# Nanobody variants against a Bacillaceae DUF1659 protein

The target is a DUF1659 domain-containing protein from Bacillaceae.

Target sequence: MAETLLKESRLKLIFDNGVDGDGKQLFKSKTFSNIRLDSTPDELQSAAQAIASLSQKALYGVERNDSSDIQA

Starting nanobody, numbered sequentially along the chain: QVQLVESGGGLVQAGGSLRLSCAASGFTSDNYVDGWYRQAPGKQRELVAAIVSSGFAAYGDSVKGRFTISRGNAKNTVYLQMNSLSVEDTAVYYCARAVLYSGPRPPPGHKLYWGQGTQVTVSS

This is the structural model for those sequences.
Amino acid sequence: MAETLLKESRLKLIFDNGVDGDGKQLFKSKTFSNIRLDSTPDELQSAAQAIASLSQKALYGVERNDSSDIQA
Amino acid sequence: QVQLVESGGGLVQAGGSLRLSCAASGFTSDNYVDGWYRQAPGKQRELVAAIVSSGFAAYGDSVKGRFTISRGNAKNTVYLQMNSLSVEDTAVYYCARAVLYSGPRPPPGHKLYWGQGTQVTVSS
């Protein structure tokens, strides 16, 4: 029976970075590694908001990227 | 009256370790986040690690698996344990603190508090 083993979680914060000279929305992102594998969405949102407080930029979005092994 | 003071920087051989400390005083909020930033010559300052007052920690990709941020027993000291150092880690390291806020935008008057910085130099 094959099983999925989560091996890594990364948190990507997407910040509003203003507009360019043509009025197009600009974004800047920052990725954080070594996120606890058992983190809940609520914990991740709270952590993202806290990290955004350090960045002093408007937080546009938060993504979680997971990498998993498939094991037999 | 609010103050952050870094210590523990210095010269270290590649592959070595250093532990940075940041002593915080004068803060009244229990709801905050601490971070370590670094700035190498000619580069923008980057956030390498953060720890929320609840203990949740996050790390930038550039220090993945090598750095650990932690807080002392009295919660007035924040540490950065740096292992497996390389010449690319050479920078001035700053600790910083912000009081948490809700919503996507910093409220008016929200500010980030900074230490003076401590130099870390990694020789090959």
């Amino acid at each position: 029976m094959a099983e999925t083993l989560l091996k890594e979680s990364r948190l990507k914060l997407i910040f509003d970075n203003g507009v360019d000279g043509d009025g197009k929305q600009l974004f800047k992102s920052k990725t954080f590694s070594n996120i606890r594998l058992d983190s809940t969405p609520d914990e991740l949102q709270s952590a993202a908001q806290a990290i955004a407080s350090l960045s002093q930029k408007a937080l546009y979005g938060v993504e979680r990227n997971d990498s998993s092994d498939i094991q037999a | 009256q609010v103050q952050l003071v870094e210590s523990g920087g210095g010269l270290v051989q590649a592959g070595g370790s250093l532990r940075l400390s940041c002593a915080a005083s004068g803060f009244t909020s229990d709801n905050y986040v601490d971070g370590w930033y670094r700035q190498a010559p000619g580069k923008q300052r980057e956030l390498v690690a953060a720890i929320v007052s609840s203990g949740f920690a996050a790390y930038g990709d550039s220090v993945k698996g090598r750095f650990t941020i932690s807080r002392g027993n009295a919660k007035n000291t924040v540490y950065l344990q740096m292992n497996s150092l390389s010449v690319e880690d050479t920078a001035v390291y700053y600790c910083a603190r912000a009081v948490l806020y809700s919503g996507p935008r910093p409220p008016p008057g929200h500010k980030l508090y900074w230490g003076q910085g401590t130099q870390v130099t990694v020789s090959s």

Every structure here, and every gain, loss or tie, is a computed estimate rather than a measurement.

## Variant 1: L100E

The CDR3 mutation L100E ranks far higher than the starting design. Both leucine and glutamate pack on A50 in the target's helix, so that contact does not explain the gain. Elsewhere, binder V33 now meets target S53, binder A50 meets target I51, and the backbone of binder L47 hydrogen-bonds to target K30. Binder A98 leaves target S53, and binder R105 loses both its salt bridge to target D16 and its packing on target A58. Position 100 may be partly exposed to water, which would suit a charged side chain. This variant becomes the parent, the design on which further mutations are made.

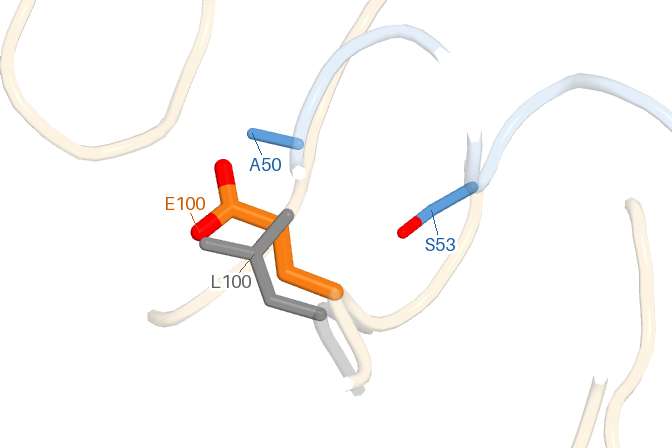
L100E beside target A50 and S53, with the old side chain in gray, the new one in orange and target residues in blue. Each close-up shows one of several predicted models, with close polar atoms joined by dashes; the text counts only contacts that most of the models share.

## Variant 2: Y101P

With Y101P in CDR3, the nanobody is predicted to bind far worse than the parent. Tyrosine lies against target S53 and hydrogen-bonds through its backbone to target Q49 and S53, whereas proline keeps no lasting contact. Neighboring binder E100 also loses target A50. Proline lacks an amide hydrogen and restricts the backbone, which probably disturbs the loop's fit against the helix.

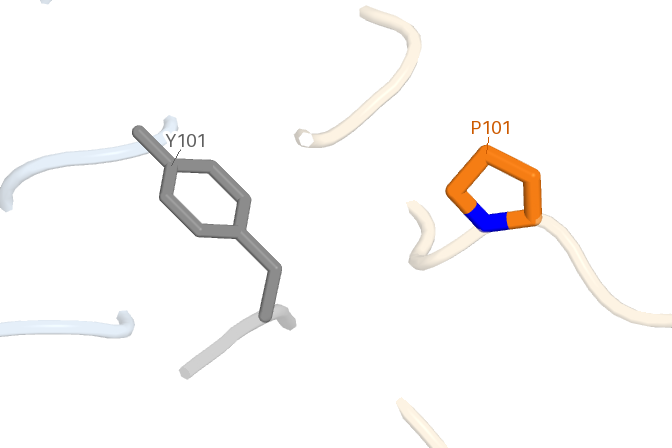
Y101P, with the old binder superimposed on the new pose.

## Variant 3: E100I

E100I underperforms the parent in silico. Isoleucine keeps this CDR3 position on target A50 and adds target Q49, but binder V33 loses target S53, and binder A50 and V52 both lose target I51. Glutamate ranks above leucine and isoleucine alike, suggesting that polarity matters more here than added hydrophobic contact. E100 stays.

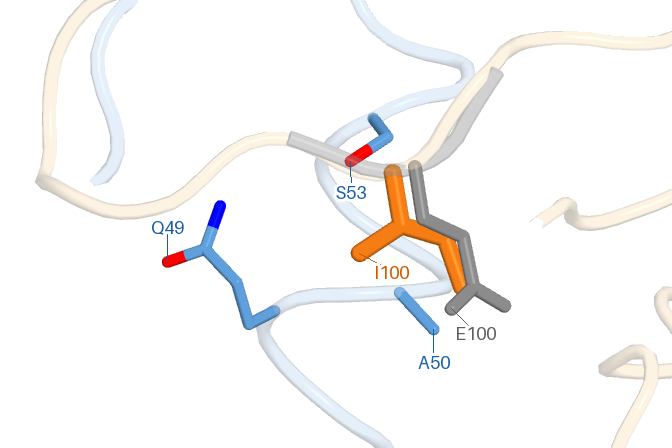
E100I with target Q49, A50 and S53.

## Variant 4: Y101T

Y101T ranks far below the parent. Threonine still touches target S53, but the backbone hydrogen bonds to target Q49 and S53 disappear, as does the packing of binder E100 on target A50. Unlike proline, threonine has an amide hydrogen, so that alone is not enough. The large tyrosine ring may hold the backbone where it can bond.

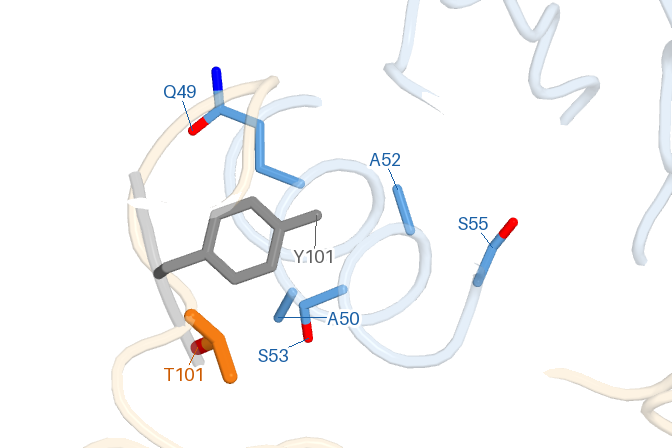
Y101T near target Q49, A50, A52, S53 and S55.

## Variant 5: V52L

In CDR2, V52L is predicted to bind much worse than the parent. Valine rests on target A50 and I51, while leucine rests on A47 and A50 of the same helix. Binder A50 also loses target I51, and binder F56 loses target L44. New contacts, including a hydrogen bond from binder Q44 to target K28, do not compensate. Both side chains are hydrophobic, so leucine's extra length or different branching is the likely problem.

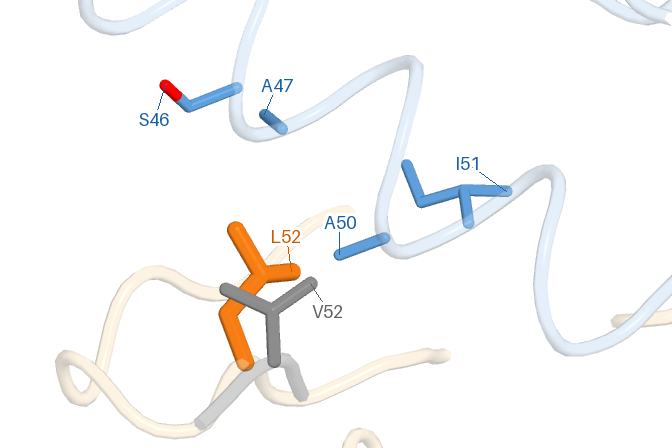
V52L against target S46, A47, A50 and I51.

## Variant 6: R97V

R97V, at the base of CDR3, ranks about level with the parent. Arginine and valine each only graze target L54, and the one loss is the packing of binder D61 on target T31. The positive charge appears to contribute little to the interface. The parent keeps R97.

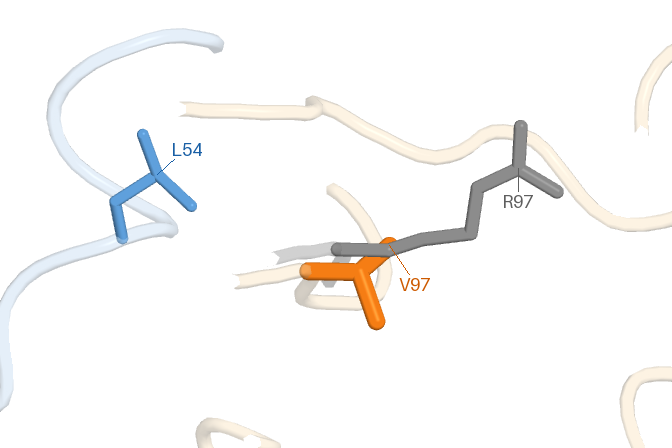
R97V and target L54.

## Variant 7: A96S

The A96S variant performs much like the parent in silico and is not carried forward. This CDR3 position makes only marginal contact with target L54 as either residue, and no other contact shifts. An added hydroxyl seems to matter little here.

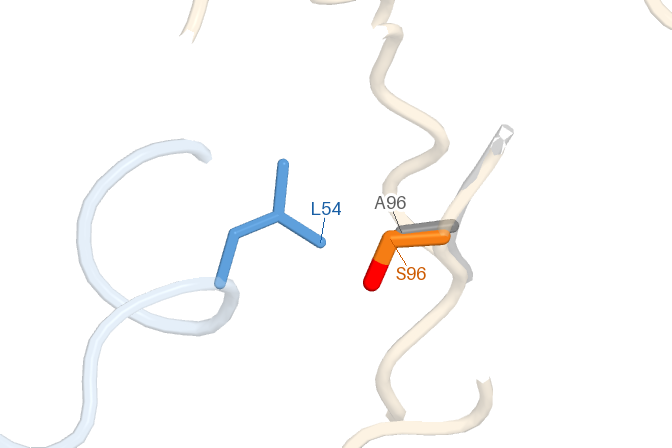
A96S shown with target L54.

## Variant 8: S102K

Predicted binding is essentially unchanged by S102K. Although it lies between CDR3 residues that hydrogen-bond to the target, position 102 only brushes target Q49 before and after. The long, charged lysine can probably extend into solvent. The parent retains serine.

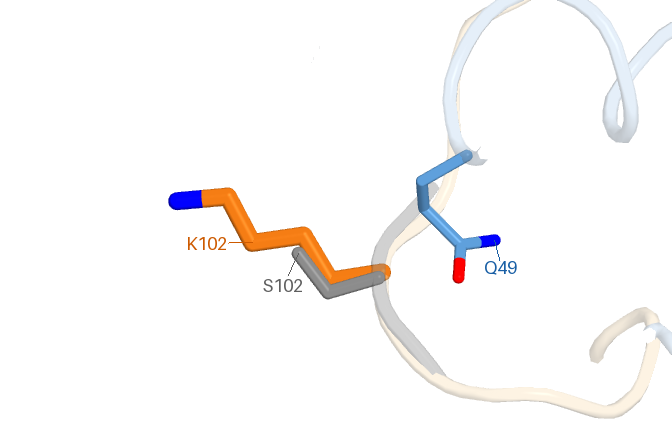
S102K near target Q49.

## Variant 9: P104L

P104L in CDR3 roughly ties with the parent in the ranking. Proline and leucine make the same backbone-to-backbone hydrogen bond with L59, in a target loop, and leucine adds no packing. That bond apparently does not depend on the rigid proline ring. The mutation is not kept.

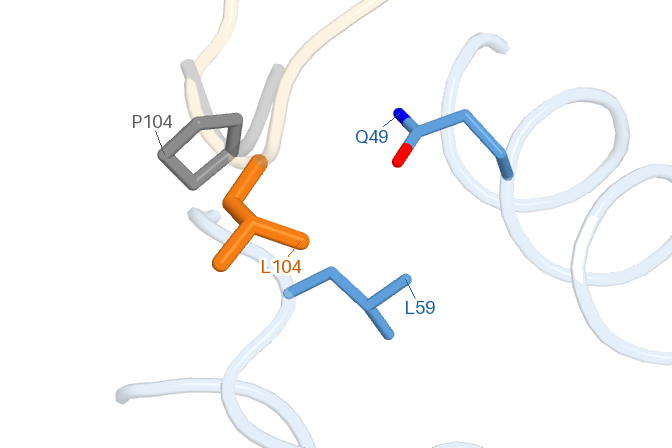
P104L with target Q49 and L59.

## Variant 10: G103N

G103N ranks lower than the parent. The backbone of this CDR3 glycine hydrogen-bonds to target Q49, whereas asparagine only packs against it. Binder V33, V52 and E100 lose target S53, I51 and A50 respectively, although binder A98 and Y101 gain helix contacts. A side chain here may keep the loop from approaching closely enough to form the bond.

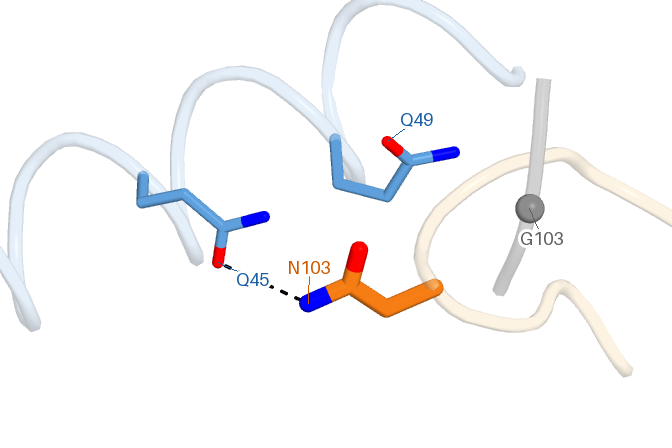
G103N beside target Q45 and Q49.

## Variant 11: V33W

The CDR1 mutation V33W underperforms the parent by a wide margin in silico. Valine sits against A50, S53 and L54 on one face of the target helix. The tryptophan variant cannot be placed reliably on the target, so its contacts are unknown. A plausible reading is that the indole ring is too large for the space valine fills.

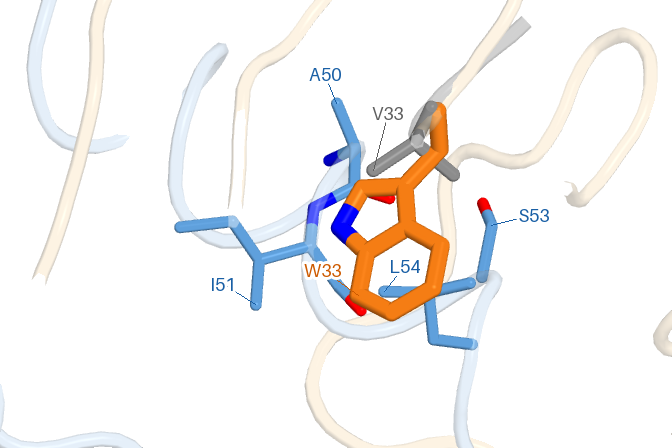
V33W overlaid on the parent's pose, with target A50, I51, S53 and L54.

## Variant 12: G103F

For G103F, predicted binding is far worse than the parent's. Like asparagine, phenylalanine trades the backbone hydrogen bond to target Q49 for packing, and binder V33, V52 and E100 lose the same helix contacts. The larger side chain carries the larger penalty, which fits a shortage of room. The loop may also need glycine's backbone flexibility.

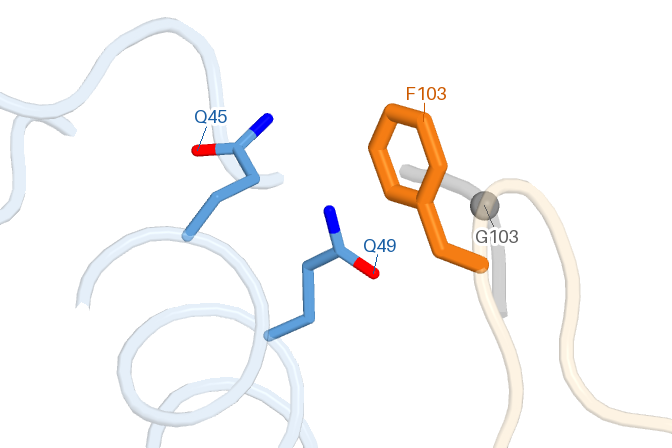
G103F with target Q45 and Q49.

## Variant 13: Y59E

Y59E, in CDR2, outperforms the parent in silico. Either residue makes a backbone-to-backbone hydrogen bond with target loop residue S33. The difference appears nearby, where binder D61 gains a main-chain hydrogen bond with target strand residue T31. Glutamate has no side-chain contact of its own, so it may act indirectly by letting the two backbones pair more fully. The new parent carries L100E and Y59E.

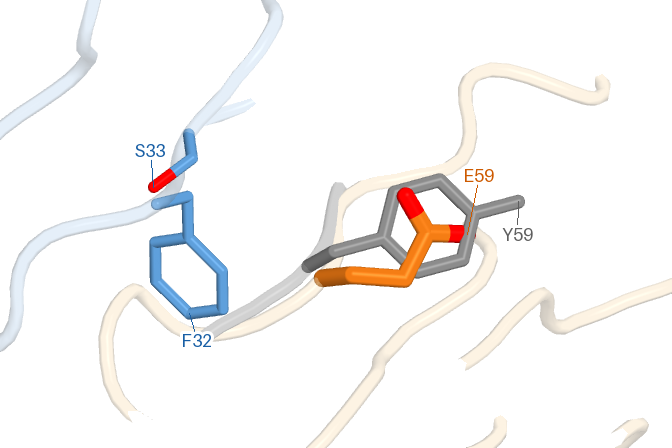
Y59E alongside target F32 and S33.

## Variant 14: F56I

The CDR2 mutation F56I is predicted to bind worse than the parent. Phenylalanine spans target I35 in a loop and target L44 and A47 in the helix. Isoleucine reaches only A47, and binder V52 loses target I51. This patch seems to need the reach of the aromatic ring as well as its hydrophobicity, and F56 stays.

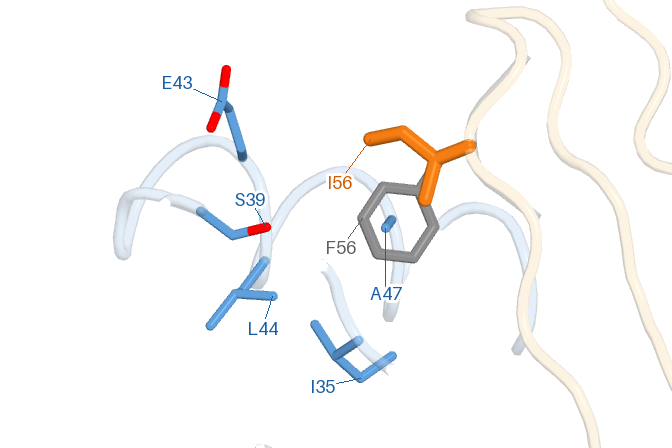
F56I among target I35, S39, E43, L44 and A47.

## Variant 15: P104Y

P104Y ranks higher than the parent. Tyrosine preserves the main-chain bond with target L59, hydrogen-bonds to target Q45, and lies against target Q45, Q49, L59 and Y60. Binder P106 gains target A58, while binder V52 loses target I51 and binder Y101 loses its backbone bond to target Q49. Since leucine is neutral here in the earlier parent, the benefit probably comes from a broad ring with a polar tip that bridges the target's helix and strand. P104Y joins L100E and Y59E in the parent.

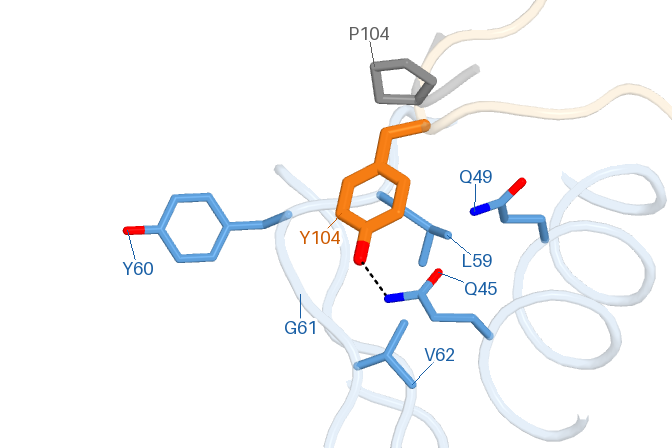
P104Y with target Q45, Q49, L59, Y60, G61 and V62.

## Variant 16: P106K

In silico, the CDR3 mutation P106K underperforms the parent. Proline rests on target loop residues K57 and A58. Lysine instead touches target S53 and hydrogen-bonds to the backbone of target S55 and K57. Meanwhile, binder Y101 loses its backbone bond to target S53, and binder V33 and E100 lose target S53 and A50 respectively. The new bonds may come at the cost of a loop shape that proline supports.

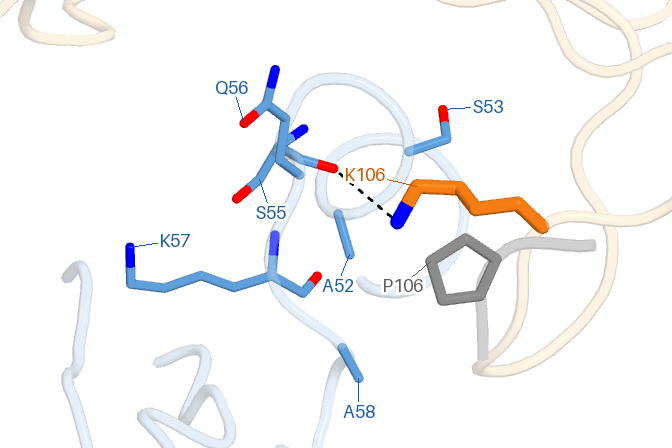
P106K near target S53, S55, Q56, K57 and A58.

## Variant 17: Y101H

Y101H is predicted to bind worse than the parent. Histidine packs on target A50 and S53 but lacks tyrosine's backbone bond to S53, and binder P106 comes away from target K57 and A58. The drop is smaller than with proline or threonine, though the parent differs, so an aromatic ring may partly stand in for tyrosine. All three replacements lose the bond to target S53.

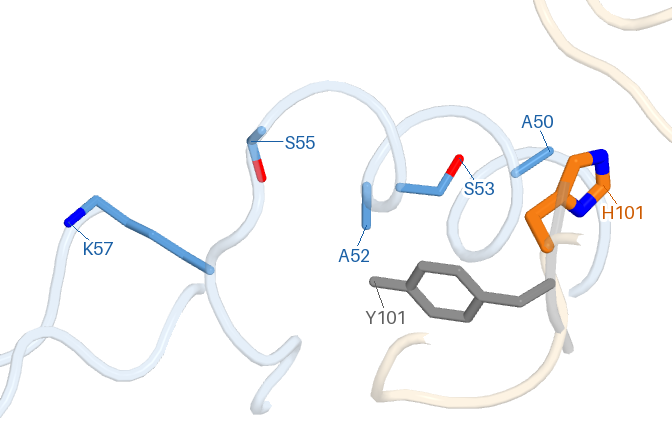
Y101H beside target A50, A52, S53, S55 and K57.

## Variant 18: L112V

L112V, near the end of CDR3, leaves the ranking about where it is. Valine contacts target L54 just as leucine does, and nothing else changes. A shorter hydrophobic side chain appears sufficient but offers no advantage, so the parent keeps L112.

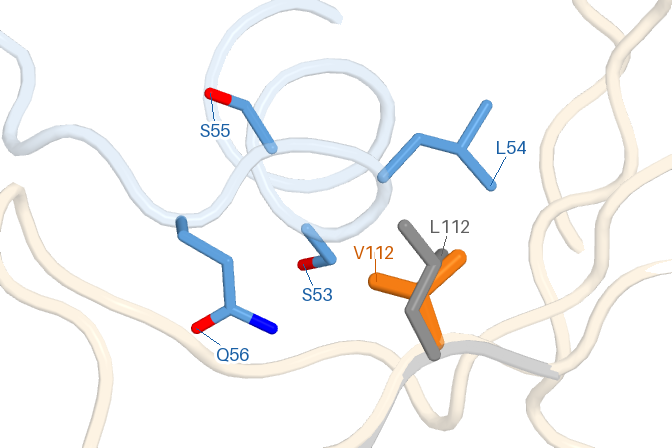
L112V with target S53, L54, S55 and Q56.

## Variant 19: V33D

V33D ranks much lower than the parent. Aspartate keeps this CDR1 position on target A50 but gives up target S53 and L54. Other contacts rearrange: binder L47 replaces binder A50 on target I51, binder F56 loses target I35, and binder K64 loses target S33. Burying a carboxylate against a largely nonpolar surface is probably costly. Together with V33W, this suggests that the site selects for both small size and hydrophobicity.

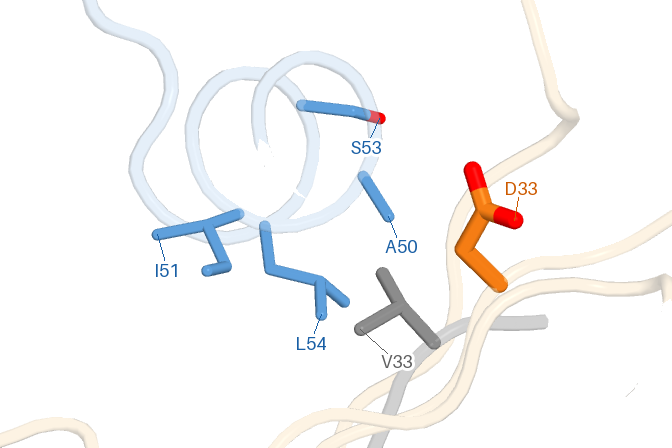
V33D against target A50, I51, S53 and L54.

## Final design: Y59E, L100E and P104Y

The best design overall is variant 15, which carries Y59E, L100E and P104Y. It ranks far higher than the starting nanobody, and its interface is predicted with confidence.

Final sequence: QVQLVESGGGLVQAGGSLRLSCAASGFTSDNYVDGWYRQAPGKQRELVAAIVSSGFAAEGDSVKGRFTISRGNAKNTVYLQMNSLSVEDTAVYYCARAVEYSGYRPPPGHKLYWGQGTQVTVSS

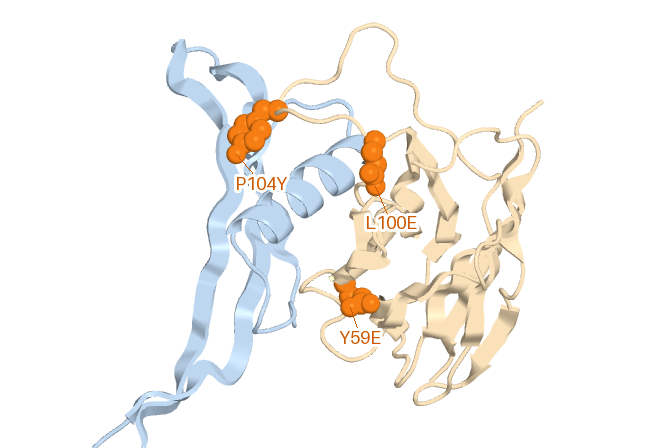
The final complex, with the target in pale blue, the binder in pale orange and the side chains of Y59E, L100E and P104Y as orange spheres.

## What the predictions favor against this target

The modelled interface centers on the target helix from L44 to L54. The predictions favor compact hydrophobic side chains facing target A50, I51 and L54, supplied by binder V33, A50 and V52. Beside them, the aromatic binder F56 reaches across target I35, L44 and A47.

In CDR3, they favor glutamate over an aliphatic residue at 100, tyrosine at 101, glycine at 103 and proline at 106. This combination keeps the loop's backbone hydrogen-bonded to target Q49 and S53. Position 104 has room for a large ring, and tyrosine there engages target Q45, Q49, L59 and Y60.

A more polar region pairs the backbones of binder E59 and D61 with target S33 and T31, with glutamate preferred over tyrosine at 59. Binder E46, D61 and K64 form salt bridges with target K30, R10 and E8 respectively, although no variant tests their value. Binder positions 96, 97, 102 and 112 each tolerate the one substitution tried.

The predictions argue against bulk or negative charge at binder position 33, a longer side chain at 52, a shorter one at 56, and replacement of Y101, G103 or P106. Several lower-ranked variants gain contacts at the mutated residue while losing others along the helix, so a mutation is best judged by its modelled effect on the whole interface.